Side-chain changes in a minibinder against a Parcubacteria PPC domain protein

The target, a PPC domain-containing protein from the Parcubacteria group: MRVIHQSNNTHVLAWDRGEEVLLGFREYLARQNIRAGHLTGLGAAESLEIAFYNLATKEYERRKTNYDVEILSLVGNVALMEGAPVIHMHGTFGKRDFLAFGGHIFSIVAAGACEIHLTELDGIMQREYDESTGLNLLCGMR

The starting binder, 66 residues long: SEEDKKAIQMAEDHFNGGYSGKFTLEKAKKALKAAKKDPKEYPVAILSLEMMIKHMEEKEKAKKKQ

Here is the predicted structure of the unmutated complex.
């Protein structure tokens, strides 16, 4: 992972072919003490693990891919959960036949490149476990 | 072991926003113990788990001051 640009609240990160995106990103968040942020991204992936969350079963329905796709969009946020950074990210991907698919992201291995633009927010965002959904949801202020 | 790998994977899922359930202090400590058996393989998991465990233990100490 390479830091392409960094300002007061803007970080541009890039992953090269074969690099797993979420591990390096989470390490960067922790070492930079980033406690709140919004992200977008794009690029290409050679493998993915994505999911759909089934609210009735409270389980993720996970799928792995091992073929090249375009990363059409990454959208997400970063927050703290019990003092540690958590990435919540969804993606839309384009197949070779131009069909699109997507879901919650567990893993991305970059193909040509994967690029993330992170905007750091002032203060702290936190997540807490919500019994009714089985998910760790963003907390409101106060 | 397979049990160790599962504990570490649950922690990784948690930090990637995809753990369905309550990730307790006990689960975090079990995952940390497992990850520390091979710290070269799991440096990021260890970093996140240490931050989390420190925070959760500090919260417990604050409650006992009542």
């Amino acid at each position: 992972m390479r830091v392409i640009h960094q300002s007061n609240n803007t970080h541009v990160l890039a992953w090269d072919r074969g690099e797993e995106v979420l591990l390096g990103f989470r390490e960067y968040l922790a070492r930079q003490n980033i406690r709140a942020g919004h992200l977008t991204g794009l690029g290409a992936a050679e493998s993915l693990e994505i999911a759909f969350y089934n609210l009735a079963t409270k389980e993720y329905e996970r799928r792995k891919t091992n073929y090249d796709v375009e990363i059409l969009s990454l959208v997400g946020n970063v927050a703290l959960m019990e003092g540690a950074p958590v990435i919540h990210m969804h993606g839309t991907f384009g197949k070779r036949d131009f069909l699109a698919f997507g879901g919650h992201i567990f893993s991305i291995v970059a193909a040509g490149a994967c690029e993330i633009h992170l905007t750091e927010l002032d203060g702290i965002m936190q997540r807490e476990y919500d019994e009714s959904t089985g998910l760790n949801l963003l907390c409101g202020m106060r | 072991s397979e049990e160790d790998k599962k504990a570490i994977q649950m922690a990784e899922d948690h930090f990637n926003g995809g753990y369905s359930g309550k990730f307790t202090l006990e689960k975090a400590k079990k995952a940390l113990k497992a990850a520390k058996k091979d710290p070269k393989e799991y440096p990021v998991a260890i970093l996140s788990l240490e931050m989390m465990i420190k925070h959760m233990e500090e919260k417990e100490k604050a409650k006992k001051k009542q």

The site spans a target helix bearing R26, E27 and A30, the stretch from M81 to I87, and surface around Y60, F106 and G134. The binder meets it with helix 1, the following loop and helix 3. All structures here are computed, as is every judgement that binding rises, falls or holds; nothing is measured. Each variant is made from the baseline, the best design so far, and compared with it. Changed positions are always the binder's.

1. Q: What verdict would you give V to Y at position 44, in helix 3? A: Unfavourable; predicted binding goes down. Valine rests against target R26 and E27, whereas tyrosine meets L23 and E27. The large ring probably fits this helix face less well than a compact side chain.

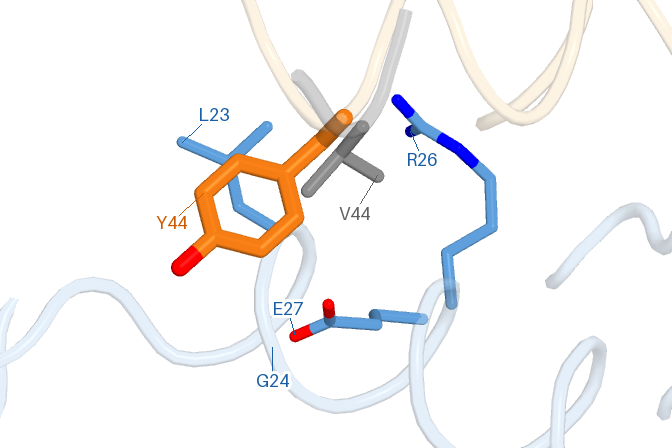
V to Y at position 44 beside target L23, R26 and E27, with the old side chain gray, the new one orange and target residues blue. Only one of the repeated predictions is pictured each time, with dashes for its possible hydrogen bonds; the text goes by what most predictions agree on, which may be fewer bonds.

2. Q: Rate F to M at position 15, in helix 1: helps, hurts, or neutral? A: It hurts predicted binding. Methionine keeps the backbone hydrogen bond to target I87 and still touches R26, but leaves A84, and binder S48 loses its hydrogen bond to R26. A flat aromatic ring may partner arginine better than a flexible chain does.

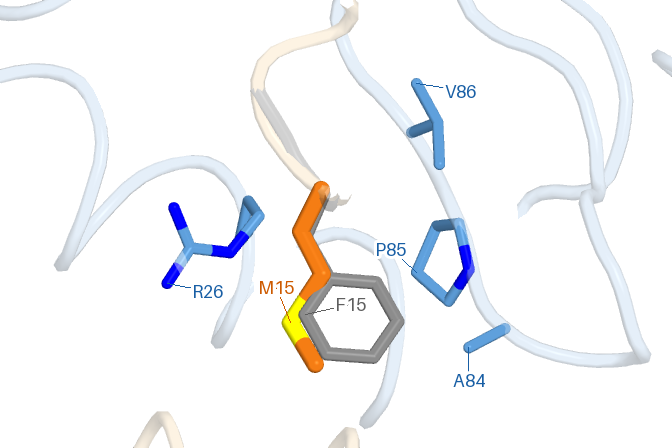
F to M at position 15, with target R26, A84, P85 and V86.

3. Q: With E to K at position 12, Y to L at 19 and K to R at 22, does the variant retain, exceed or fall short of the baseline's binding? A: It is predicted to fall short. Binder L19 gains contacts including target H88 and N136, and R22 forms a salt bridge with target E131. However, position 12 gives up its salt bridge to target R26, and binder F15 loses its bond to target I87. Those losses may outweigh the gains, though no change is isolated.

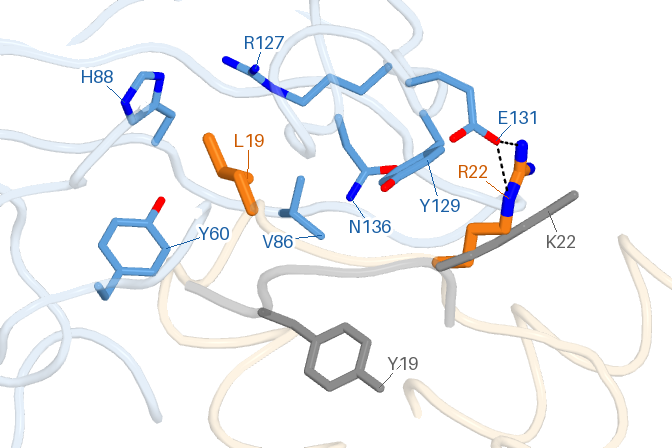
Y to L at position 19 and K to R at 22, with the old binder laid onto the new pose, near target H88, Y129, E131 and N136.

4. Q: What is your verdict on E to N at position 12, S to P at 20 and A to L at 45? A: Favourable; predicted binding goes up. Binder N12 replaces the salt bridge to target R26 with a hydrogen bond. Binder P20 lies against target Y60, where serine met Y53 and the K58 backbone, while position 45 still only grazes target R26. Proline may stiffen the loop, but credit belongs to the set, and all three changes enter the baseline.

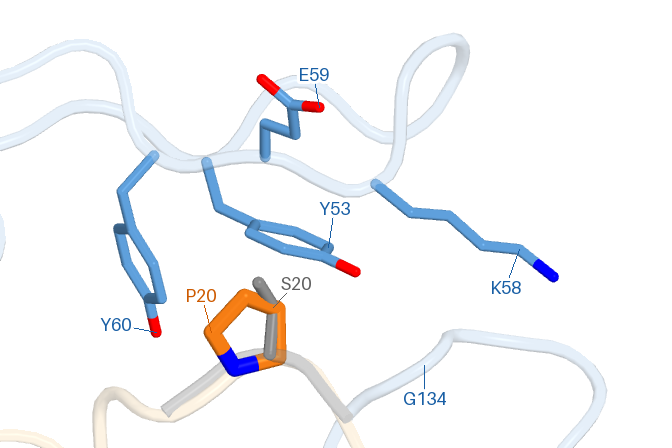
S to P at position 20, with target Y53, K58 and Y60.

5. Q: Does F to R at position 15 help, hurt or do neither? A: It hurts predicted binding badly. The new arginine puts a positive charge beside target R26, and the backbone bond to target I87 disappears. Binder N12 also loses its bond to R26. Charge repulsion, on top of losing the ring, is the likely cause.

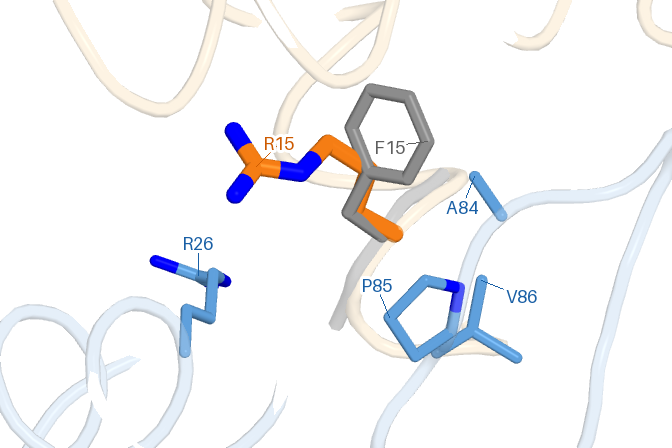
F to R at position 15, with target R26, A84 and V86.

6. Q: Determine how F to R at position 15, Y to R at 19 and K to V at 59 compare with the baseline. A: Predicted binding falls far short. The variant cannot be placed reliably on the target, so its contacts are unknown. Valine cannot keep binder K59's salt bridge to target E82, but arginine at 15 is already very costly alone, so the other changes cannot be judged.

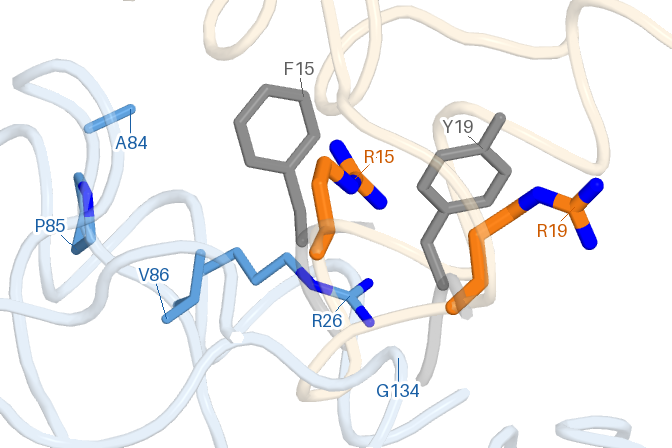
F to R at position 15 and Y to R at 19, with target R26, A84 and G134.

7. Q: What verdict would you give Q to L at position 9, in helix 1? A: Neutral; predicted binding is essentially flat. Glutamine only brushes target R62, and leucine finds no lasting partner. Binder G21 loses a hydrogen bond to target N136 at no evident cost. Position 9 appears peripheral, and the baseline keeps glutamine.

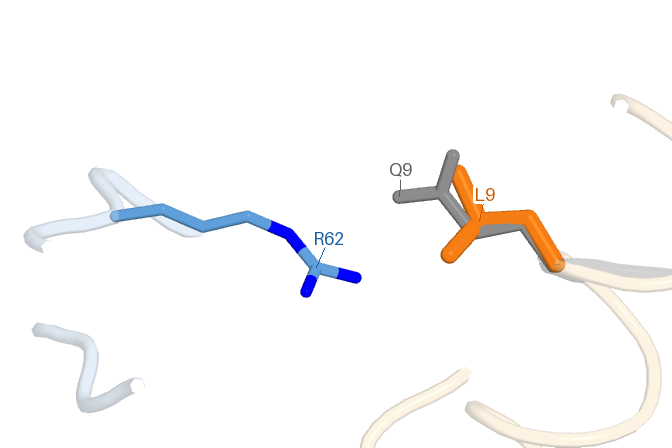
Q to L at position 9, with target R62.

8. Q: Rate G to K at position 21, V to Y at 44 and H to L at 55: helps, hurts, or neutral? A: The set hurts greatly in the prediction, and no trustworthy bound arrangement emerges. In the baseline, binder G21 bonds to target G134 and N136, V44 meets target L23 and E27, and H55 lies against target E82 and G83. Tyrosine at 44 is unfavourable alone, and replacing glycine may strain the loop, but blame cannot be divided.

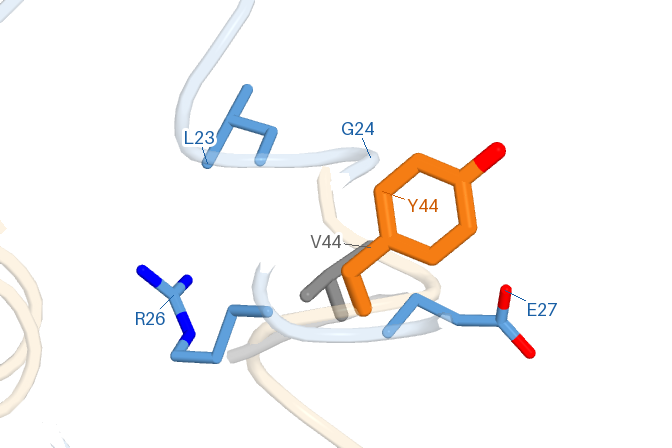
V to Y at position 44, with target L23, R26 and E27.

9. Q: Does Y to F at position 19, in the loop, retain, exceed or fall short of the baseline's binding? A: It is predicted to retain it. Binder positions 19 and 21 lose their backbone hydrogen bonds to target N136, and phenylalanine only skims target G134 and N136. Neither those bonds nor the tyrosine hydroxyl seems essential. The baseline keeps tyrosine.

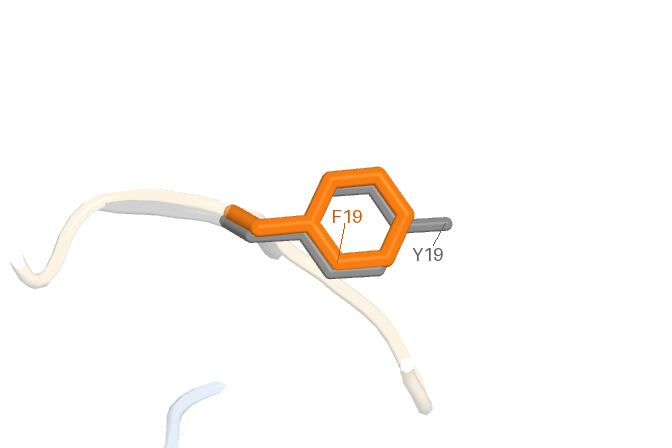
Y to F at position 19, with no target residue close enough to be drawn.

10. Q: What is your verdict on G to Y at position 18, in the loop? A: Unfavourable; modelled binding goes down. Tyrosine presses against target Y60 and F106, which glycine hardly reaches. But binder N12, F15 and N16 lose hydrogen bonds to target R26, I87 and F106, respectively. The added bulk seems to nudge helix 1 out of place.

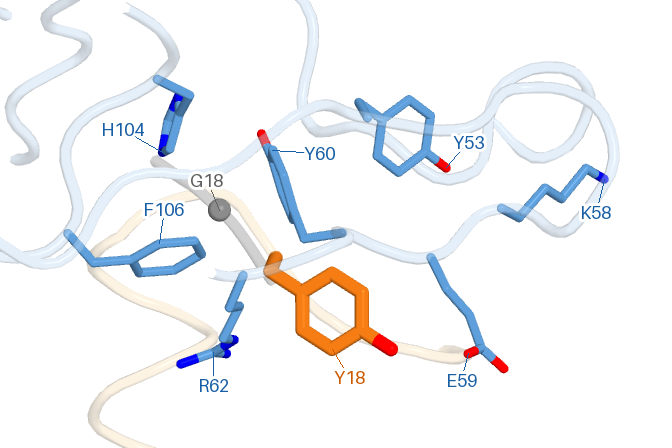
G to Y at position 18, with target Y60, H104 and F106.

11. Q: Rate S to N at position 48, in helix 3. A: It helps predicted binding. Serine in this baseline only grazes target A84, while asparagine hydrogen-bonds to target R26. Binder N16 also regains its bond to R26. The longer amide probably reaches the arginine more readily, and N48 joins the baseline.

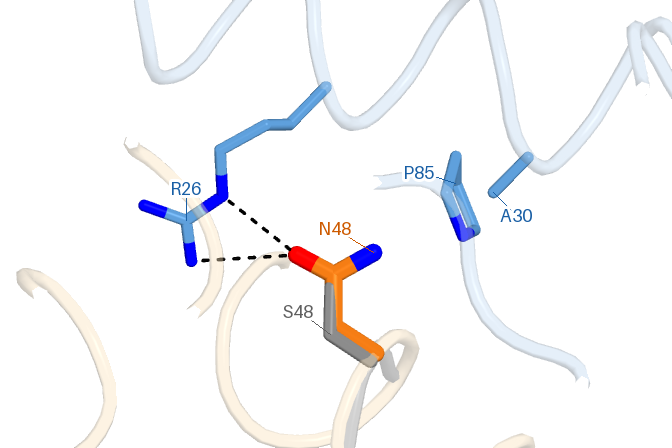
S to N at position 48, with target R26, A30 and P85.

12. Q: Determine whether H to L at position 14, in helix 1, retains, exceeds or falls short of the baseline's binding. A: It is predicted to exceed it. Both side chains touch target M81, but with leucine present, binder M52 also settles against target M81 and A84. Nonpolar leucine plausibly completes this hydrophobic cluster better than histidine. L14 is carried forward.

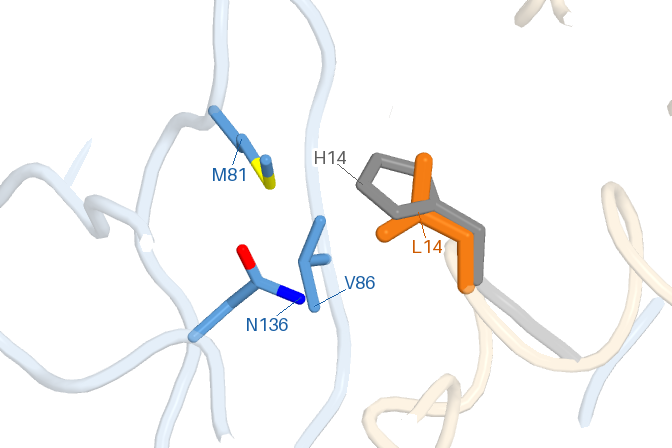
H to L at position 14, with target M81, V86 and N136.

13. Q: What verdict would you give F to M at position 15 in the present baseline? A: Unfavourable; predicted binding goes down. Methionine keeps target R26 and I87 and adds A84, while binder M52 loses target M81. Since methionine does worse whether it loses or gains A84, the missing ring is the more consistent explanation.

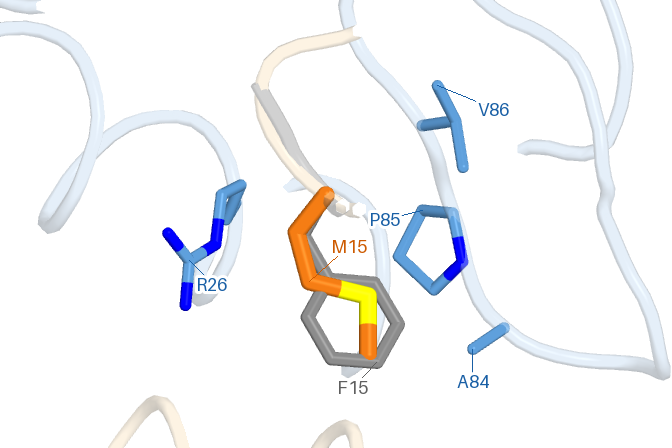
F to M at position 15, with target R26, A84 and P85.

14. Q: Rate N to M at position 48: helps, hurts, or neutral? A: It hurts computed binding. Methionine lies against target R26 and P85 but gives up the hydrogen bond to R26, and binder N16 loses its own bond to that arginine. This spot appears to favour a hydrogen-bond acceptor over nonpolar bulk.

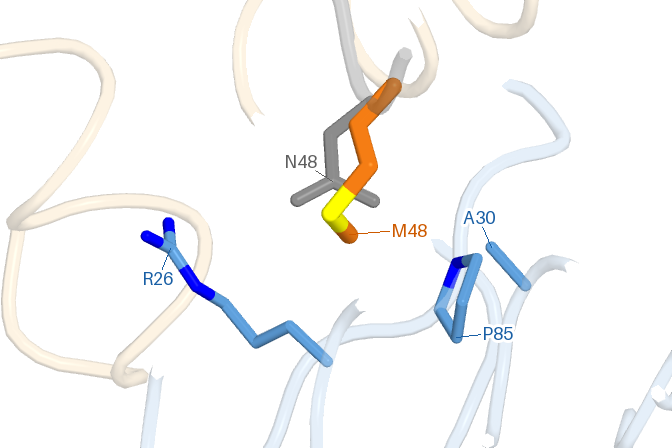
N to M at position 48, with target R26, A30 and P85.

15. Q: How does the variant with G to T at position 18, Y to W at 19 and V to M at 44 compare with the baseline? A: Predicted binding falls far short. Binder T18 bonds to target Y60 and touches R127, L135 and N136, W19 keeps the backbone bond to target N136, and M44 loses target R26. All three side chains grow, so crowding is possible, but the contacts do not explain so large a drop.

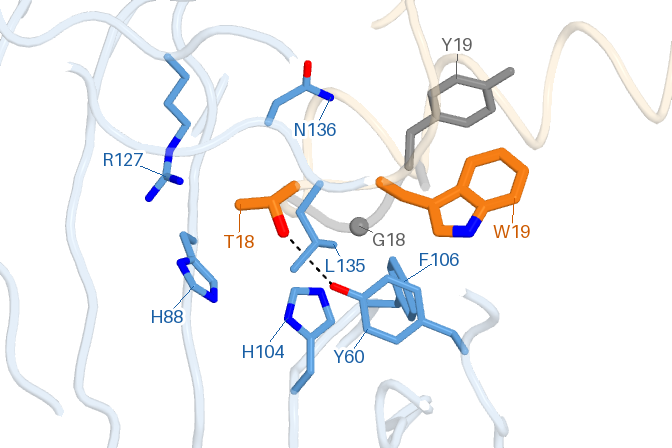
G to T at position 18 and Y to W at 19, with target Y60, R127, L135 and N136.

16. Q: What is your verdict on Y to M at position 19, K to R at 22 and F to D at 23? A: Unfavourable; predicted binding goes down. Binder M19 reaches target K58, Y129 and G134, R22 pairs with target E131, and D23 loses phenylalanine's faint touch on target M81. Meanwhile, binder P20 leaves target Y53 and Y60, and binder G21 loses its bond to target G134. The loop seems to be unseated, though by which change is unclear.

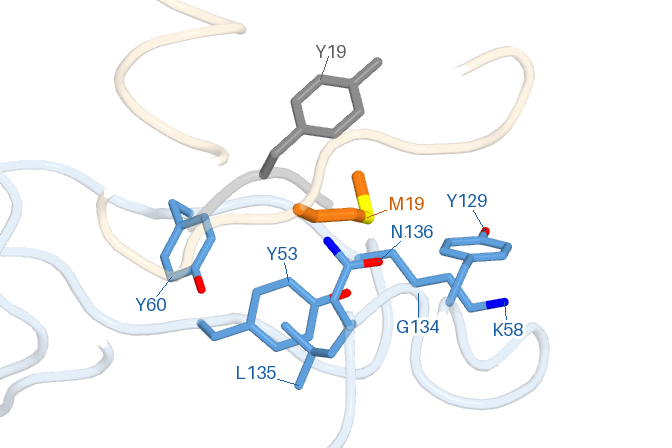
Y to M at position 19, with target K58, Y129 and G134.

17. Q: Rate D to N at position 13, F to R at 15 and N to Q at 16. A: Together they hurt predicted binding severely. Position 13 loses its salt bridge to target R62, and binder R15 brings like charge up to target R26. Binder Q16 touches target F106 but lacks asparagine's hydrogen bonds to R26, H104 and F106. Arginine at 15 could account for the drop alone.

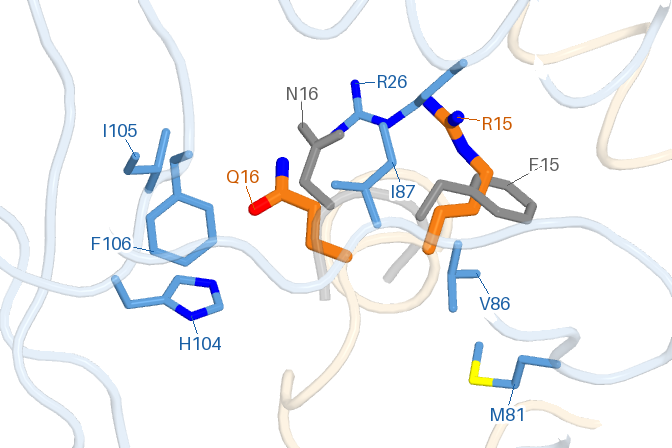
N to Q at position 16 and F to R at 15, with target R26, I87, H104 and F106.

18. Q: Determine how N to A at position 16, Y to L at 19 and L to E at 47 compare with the baseline. A: Modelled binding falls far short. Binder A16 keeps its backbone bond to target H104 but cannot make side-chain bonds to R26 or F106. Binder L19 still bonds to target N136, while E47 largely abandons leucine's contact with target A30 and R31. The losses at 16 and 47 are plausible causes, though neither is isolated.

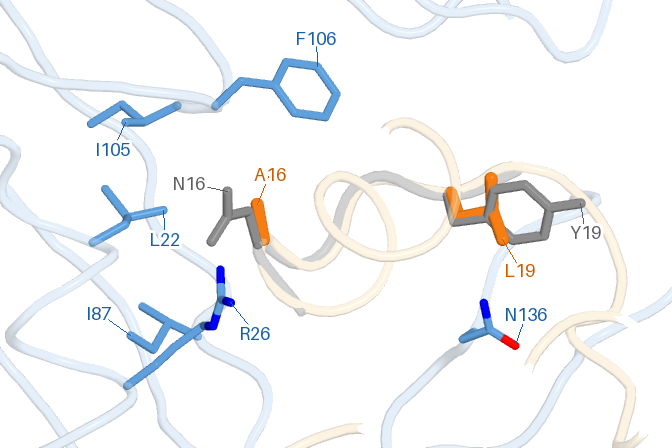
N to A at position 16 and Y to L at 19, with target R26, F106 and N136.

19. Q: What verdict would you give F to L at position 15? A: Unfavourable; predicted binding goes down. Leucine keeps the contacts with target R26 and I87, but binder V44 loses target R26 and binder M52 loses target M81. As with methionine, being hydrophobic seems insufficient without the ring.

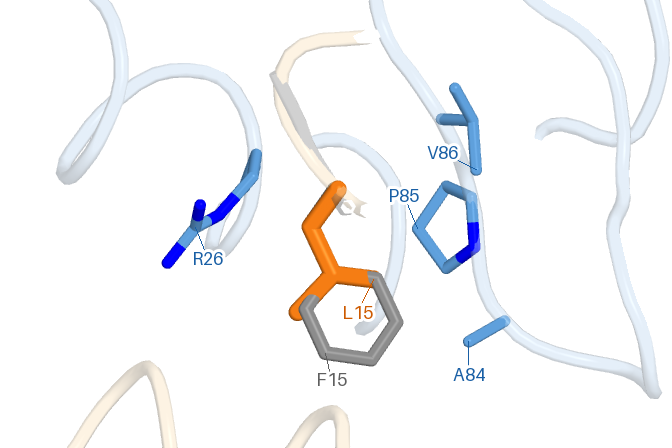
F to L at position 15, with target R26, A84 and V86.

The best design overall is variant 12, which carries N12, L14, P20, L45 and N48. Its interface is modelled with confidence, and its predicted binding is far better than the starting binder's.

Its sequence: SEEDKKAIQMANDLFNGGYPGKFTLEKAKKALKAAKKDPKEYPVLILNLEMMIKHMEEKEKAKKKQ

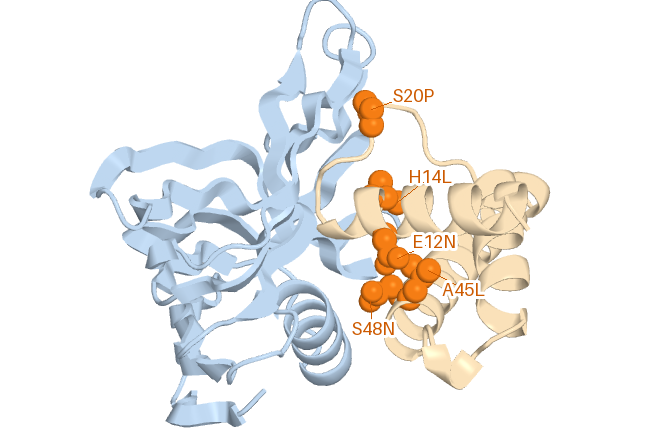
The whole final complex, with the target pale blue, the binder pale orange and side chains that differ from the start as orange spheres.

The predictions favour a binder organised around target R26, with phenylalanine at position 15 lying against it and asparagines at 12, 16 and 48 hydrogen-bonding to it. Single changes support the choices at 15 and 48, while 12 and 16 vary only in combinations. Leucine is favoured at 14, joining binder M52 against target M81, and compact valine at 44.

The best model also has glycines at 17, 18 and 21 in a loop that bonds to the target backbone, and proline at 20 against target Y53 and Y60. Binder L47 and M51 cover target A30, and binder D13 and K59 form salt bridges with target R62 and E82. Of these, only position 18 is tested alone. Position 9 tolerates leucine, and 19 tolerates phenylalanine.

Above all, the predictions argue against positive charge at position 15. They also disfavour aliphatic substitutes for its ring, methionine at 48, and tyrosine at 18 or 44. New contacts offer little predicted benefit when they come at the expense of those around target R26 and I87.